The target is bacterial peptide deformylase, the enzyme that removes the N-terminal formyl group from newly made proteins. Its site spans strands bearing prolines and valines, charged helices and the adjoining loops.

Target sequence: MILPVVKYGHPMLRQKGARIEKITPAVKKLIDDMLETMHAAAGVGLAAQQVGHALQLTVIDVRESKDRPSTLELKGKPAEVAGFMPLVLMNPEITPVGKPVAGAEGCLSFPEIYADIVRPESVDVVGMNEKGERIEFRCGGLLARAVQHERDHLRGILFIDRMSAETKKELKPPLDRLQTATKAALKKQDE

Starting 93-residue minibinder: QEDDDDDEFYFEKNFRKNLEKLSSEEYQLFDNLHEIFKDIMWEIKKIFIDDDDDDDDDDDEFWEFRDELQEIMNKFFFKAMIIAEEEEEKKKQ

Predicted starting complex, target first:
């Protein structure tokens, strides 16, 4: 089922996600719905908070990006990124490896808003997959950026929090309009 | 000319470049500070704002305050990094 994606201004985007200890039928359904929702929106990643759930769960798929490369290492050896997608990641822990580099980011919760964000170019990741198995990998490029972006969501951190003050000032009008529209929609639902 | 203003503006002007110069360990420290900041601001918002179901206008003041405080924290972090680098250079002389 395609789920509504909440937009900036919605309080769920600031919620910390609870750890997922077991893959219940509800969690399995949420994973399937998030994958469908992300693919339907042509998104590179989606966090549970963006679909109204405060859980440490994210889905990522970088296969549609042809101009932004990704790298993957499994057990210290290069591996094919496409075969690792879509990535279902729960309870992620991320350790910076590569140097911080600027790169363009957008987000399904921020339509038509883009900014350069500085993030480590590669990271080590530990988490749990959709089968409940511990997974461990190193990734770089777009995949590393996506994993870090989505892990931020699970902590209630948004990519706008990582902008320079200059960039945030430039984007303040569209950000304010989006926040106002979202809050107005929420008030209407509460009537 | 206002040289003191240039020092503060220097941190702002070079925010991206300052981040790009961090080691992975220094970036981890910066990232940890961001998470702590977000946790604190979330607790403050929860206590004072989220219990009010009809007052979304208070959120505008909260977000402005958070942005100002975050900018101060970023400036402090980079100033601390510069001071630490200068102390390391003095030890090498």
């Amino acid at each position: 089922m395609i789920l509504p994606v909440v937009k900036y201004g919605h309080p769920m985007l600031r919620q910390k996600g609870a750890r997922i200890e077991k893959i219940t039928p509800a969690v399995k359904k949420l994973i399937d719905d998030m994958l469908e929702t992300m693919h339907a929106a042509a998104g590179v990643g989606l966090a549970a908070q963006q679909v109204g759930h405060a859980l440490q769960l994210t889905v990522i798929d970088v296969r549609e990006s042809k101009d932004r490369p990704s790298t993957l290492e499994l057990k210290g050896k290069p591996a094919e990124v496409a075969g690792f997608m879509p990535l279902v990641l729960m309870n992620p822990e991320i350790t910076p490896v590569g140097k911080p580099v600027a790169g363009a980011e957008g987000c399904l919760s921020f339509p038509e808003i883009y900014a350069d964000i500085v993030r480590p170019e590669s990271v080590d990741v530990v988490g749990m997959n959709e089968k409940g198995e511990r997974i461990e990998f190193r990734c770089g490029g777009l995949l590393a950026r996506a994993v870090q972006h989505e892990r931020d969501h699970l902590r209630g951190i948004l990519f706008i929090d990582r902008m320079s003050a200059e960039t945030k000032k430039e984007l303040k009008p569209p950000l304010d309009r989006l926040q106002t529209a979202t809050k107005a929609a929420l008030k209407k639902q509460d009537e | 000319q206002e040289d003191d203003d240039d020092d503060e503006f220097y941190f702002e002007k070079n925010f991206r470049k300052n981040l790009e110069k961090l080691s992975s360990e220094e970036y981890q420290l910066f990232d940890n500070l961001h998470e702590i900041f977000k946790d604190i601001m979330w607790e403050i918002k929860k206590i004072f704002i989220d219990d009010d179901d009809d007052d979304d206008d208070d959120d505008d003041e909260f977000w402005e305050f958070r942005d100002e405080l975050q900018e101060i924290m970023n400036k402090f972090f980079f100033k601390a990094m510069i001071i630490a680098e200068e102390e390391e250079e003095k030890k090498k002389q």

All structures and outcomes here come from computation, and none is measured. Mutations always refer to the binder.

R66Y is predicted to enhance binding. In binder helix 3, the arginine forms a salt bridge with target D161 but lies near the positive R14 and K168. Tyrosine only grazes target R14 and D161, so relief of repulsion may outweigh the lost bridge. This mutant becomes the best design so far.

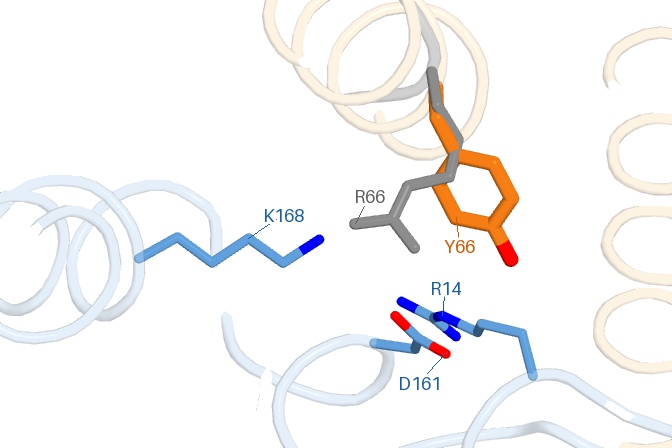
R66Y near target R14, D161 and K168, with the old side chain gray, the new one orange and target residues blue. Throughout, dashed lines are the polar contacts of just the one model drawn; the description keeps to bonds found in a majority of the models.

R16K+E20M+H34F+Q70K makes no clear difference to modelled complex formation. Binder M20 and F34 add packing against target V101 and I157, respectively, but the hydrogen bond to target A102 disappears and binder K70 sits near the like-charged target K168. Gains and losses may cancel, and the set is not kept.

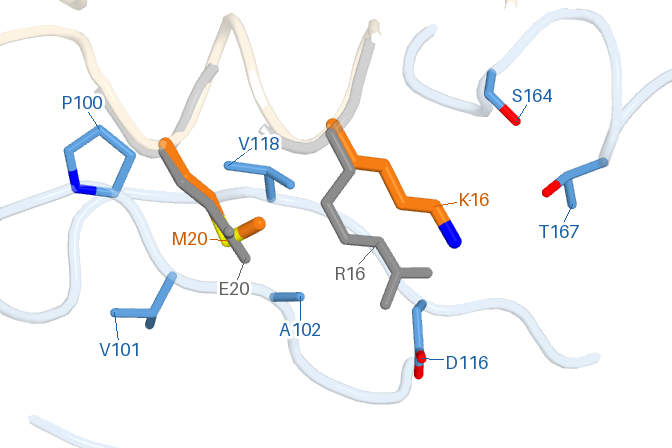
E20M and R16K near target V101, A102, D116 and V118.

E20W+D56W+D60Y+D67Y is computed to lower affinity. The new tyrosines form hydrogen bonds, but replacing the three aspartates removes salt bridges to target K187, K183 and K168. This lysine-rich surface may prefer acidic partners to aromatic ones.

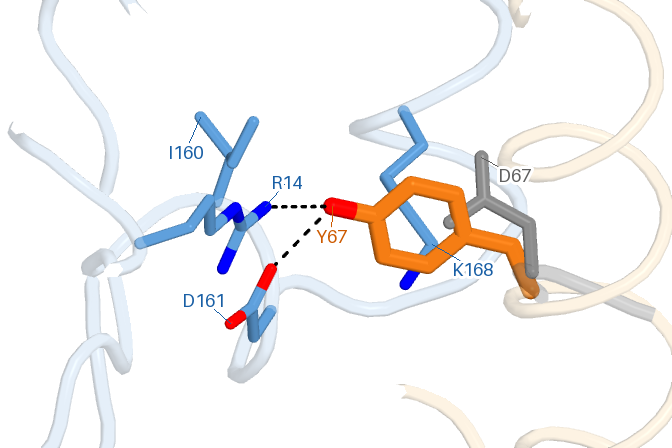
D67Y near target R14, D161 and K168.

With R16P+E35L+K38R+E71K, the binder is expected to bind much less readily. Position 35 loses its salt bridge to target R155, and position 38 its hydrogen bond to the target R14 backbone. Proline may also distort binder helix 1, although no single cause is isolated.

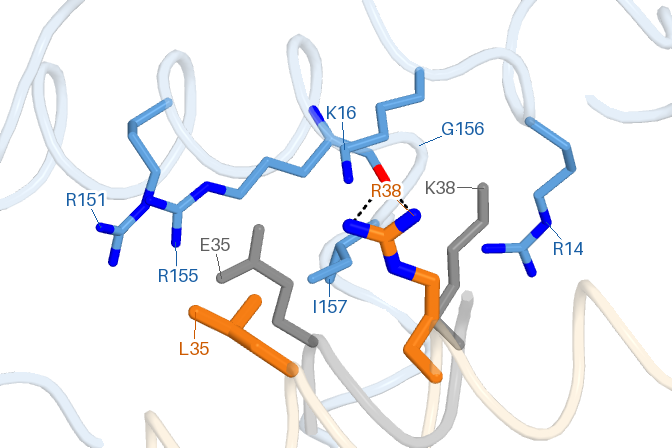
K38R and E35L near target R14, R155 and I157.

According to the model, L19F+E20R+E35Y+E71T likely diminishes binding sharply. Binder positions 19 and 20 both lose their hold on target V118. Binder Y35 trades the salt bridge with target R155 for hydrogen bonds to R151 and D152, which apparently do not compensate.

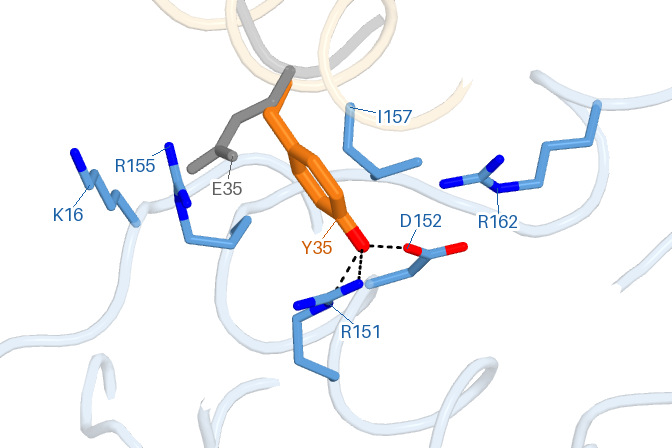
E35Y near target R151, D152, R155 and I157.

For E12Q+R16I+Y27H+D31E, the predicted consequence is a large loss in binding. Binder H27 retains the tyrosine's packing but not its hydrogen bond to the target V118 backbone, plausibly because it is shorter. Binder Q12 no longer rests against target A165, while binder E31 keeps the bridge to target R162.

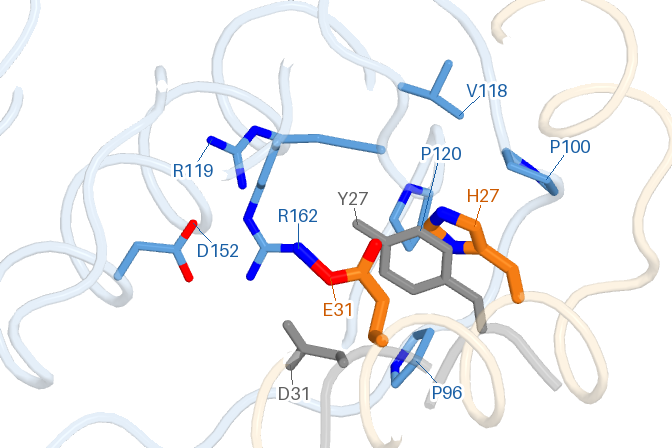
Y27H and D31E near target P100, V118, P120 and R162.

D59F is modelled as affinity-lowering. The helix 3 aspartate pairs with target K183, whereas phenylalanine finds no stable partner. As a single mutation, it supports the inference that this charge pair is useful.

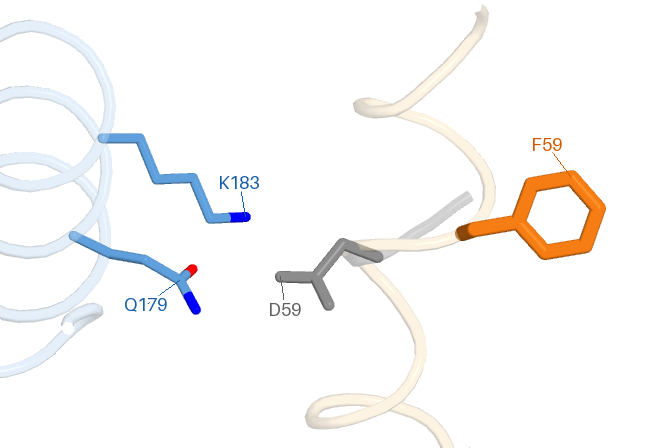
D59F near target Q179 and K183.

Carrying Q28R+E35N+K38R+D56L, the binder is predicted to engage the target less readily. Salt bridges from positions 35 and 56 to target R155 and K187 vanish, and binder R38 again lacks the hydrogen bond to the target R14 backbone. The binder also shifts on the site, further obscuring individual contributions.

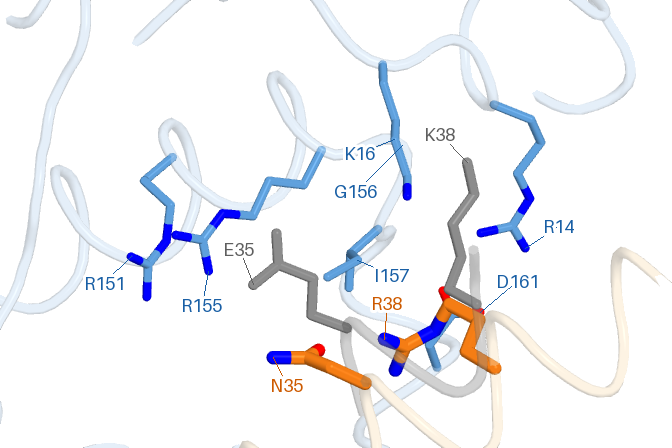
K38R and E35N near target R14, R155 and I157.

E71D likely has no effect on binding, by the model's account. The shorter acid largely withdraws from target A165, suggesting that this helix 3 contact contributes little. The best design so far still carries only R66Y.

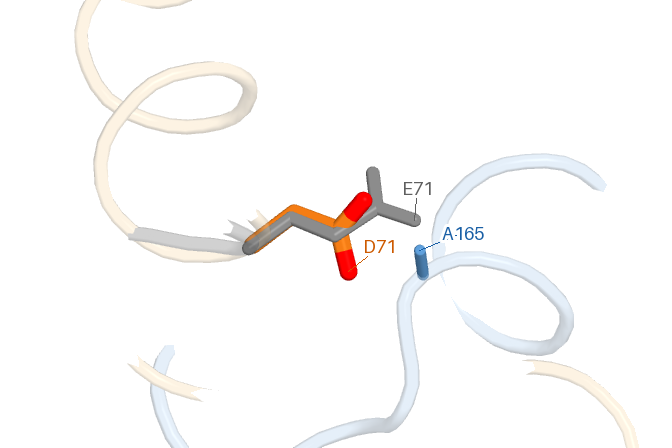
E71D near target A165.

E20M leaves computed complex formation about the same. Methionine in helix 1 gives up the hydrogen bond to the target A102 backbone but lies against both V101 and V118. Nonpolar contact seems an adequate substitute, though the mutation is not adopted here.

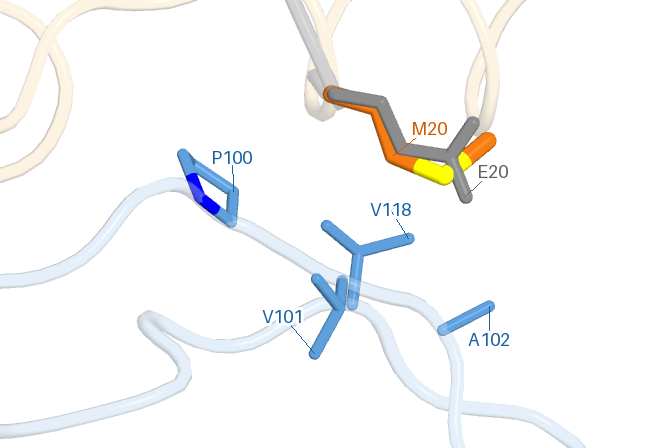
E20M near target V101, A102 and V118.

D5E is predicted to preserve affinity. Neither acid makes a lasting target contact from this position early in helix 1, and the charge is unchanged. It is not carried forward.

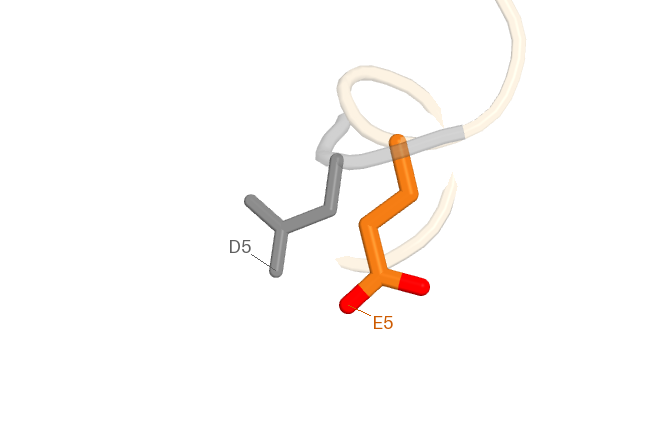
D5E, with no target residue near enough to be drawn.

With F15Y+E20K+W42M+D56L, the binder is expected to bind about as before. Binder Y15 adds a hydrogen bond to the target R162 backbone, and binder K20 still reaches target V118. The new bond may offset reduced contact with target R14 and the lost bridge to K187. The set is not kept.

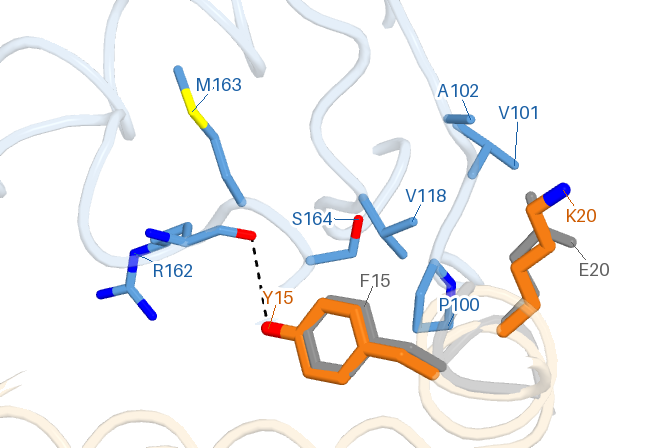
F15Y and E20K near target V118, R162, M163 and S164.

The model indicates that E20D greatly diminishes binding. Aspartate keeps the charge but is one methylene shorter, losing the hydrogen bond to target A102 and only brushing V118. Since methionine is tolerated, reach probably matters more than charge. Length is no guarantee, however, as binder R20 loses contact in an earlier combination.

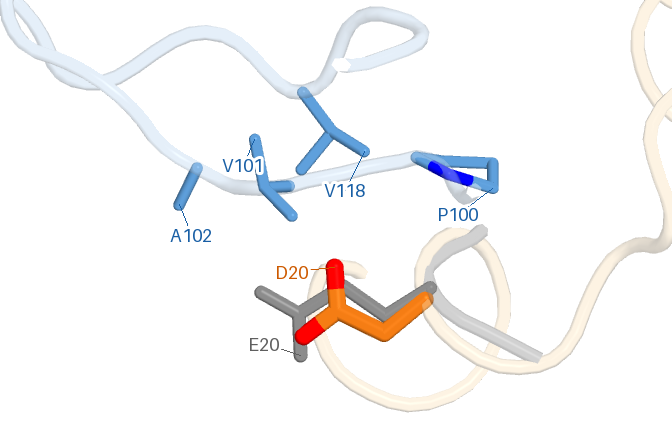
E20D near target P100, V101, A102 and V118.

Y66S brings a loss in modelled binding. Serine lacks even the tyrosine's light contact with target R14 and D161, and binder K38 loses its hydrogen bond to the target R14 backbone. Both side chains are neutral, so the bulky ring seems to offer something beyond removal of the original positive charge.

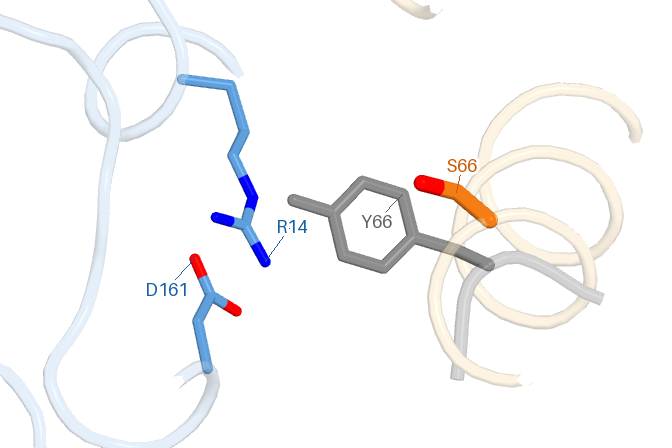
Y66S near target R14 and D161.

E20M+L22M+K38H+E71D is computed to enhance affinity. In helix 2, binder H38 hydrogen-bonds to the backbones of target R14 and G156, where lysine bonds only to R14, and it stays against I157. Binder loop residue 22 skims target P100 before and after. E20M and E71D are each neutral alone, making K38H a plausible contributor, but it is not separated from L22M or a joint effect. All four join R66Y in the best design so far.

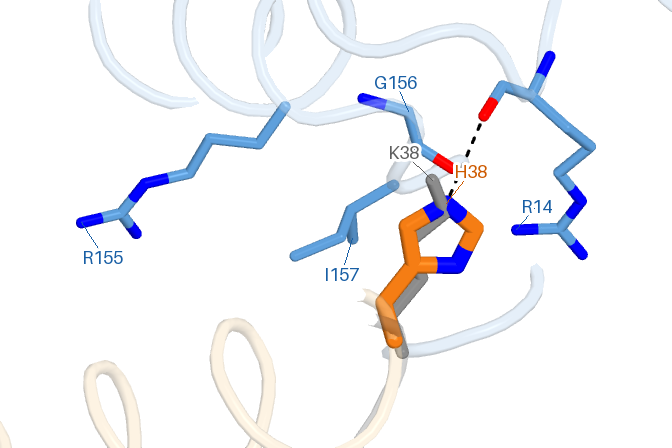
K38H near target R14, G156 and I157.

Given E12K+R16A+Q28A+D56L, this updated binder is predicted to bind less readily. Position 12 loses hydrogen bonds to target S164 and T167, while positions 16 and 56 lose salt bridges to target D116 and K187. Binder A28 still meets target P96, so the polar losses are the likelier explanation.

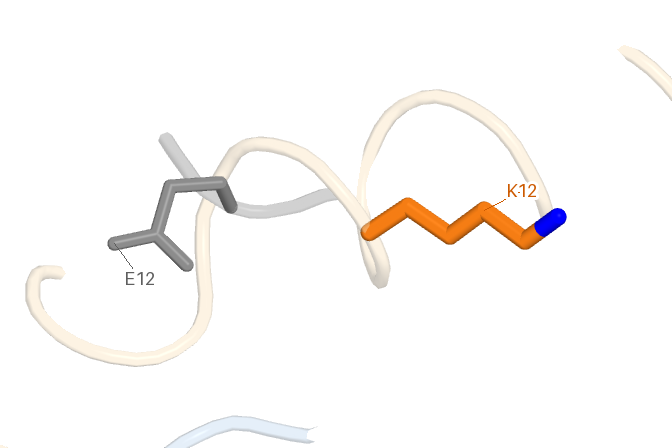
E12K, with the old binder laid onto the new pose and no target residue near enough to be drawn.

D31Q+H38Y+D54Q+Q70R likely weakens binding in the model. Binder Y38 preserves the histidine's contacts, and binder R70 gains a bridge to target D161, albeit beside the positive K168. Neutralizing binder D31 removes salt bridges to target R151, R155 and R162, a probable cause that is not tested alone.

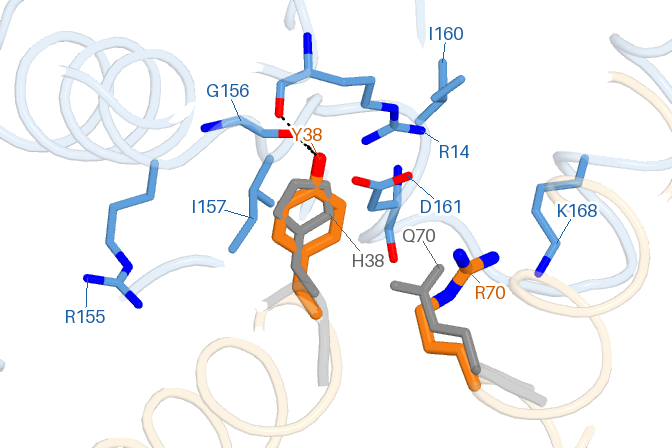
H38Y and Q70R near target R14, G156, D161 and K168.

The best design overall is E20M+L22M+K38H+R66Y+E71D. It is predicted to bind far better than the starting design, and its interface is modelled with confidence.

Final sequence: QEDDDDDEFYFEKNFRKNLMKMSSEEYQLFDNLHEIFHDIMWEIKKIFIDDDDDDDDDDDEFWEFYDELQDIMNKFFFKAMIIAEEEEEKKKQ

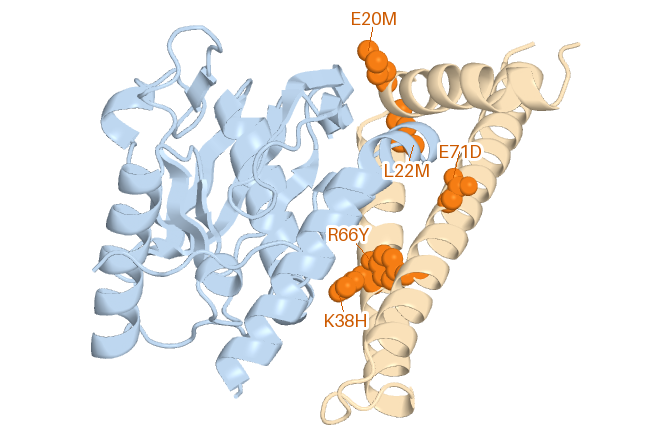
The whole final complex, with the target pale blue, the binder pale orange and side chains that differ from the start as orange spheres.

The predictions favor a binder that meets the target's basic patches with acids. Binder D31 and E35 face the arginines around target R155, while binder D59, D60 and D67 pair with target K183 and K168. Only D59 is tested alone, and the bridge from binder D56 appears dispensable in one combination. Along the target strands, the favored arrangement places binder L19 and a long, flexible residue at position 20, methionine or glutamate, against target V118, with binder Y27 against target P96 and P120. Binder E12 and R16 add polar contacts nearby.

Around target R14, the predictions favor neutral rings: tyrosine at binder position 66 and, less certainly, histidine at 38, where it bonds to the target backbone. They disfavor aspartate at 20, phenylalanine at 59, and arginine or serine at 66. Combinations that remove the acid at 31 or 35, or place arginine at 38, also fare worse, and new hydrogen bonds do not reliably make up for lost salt bridges.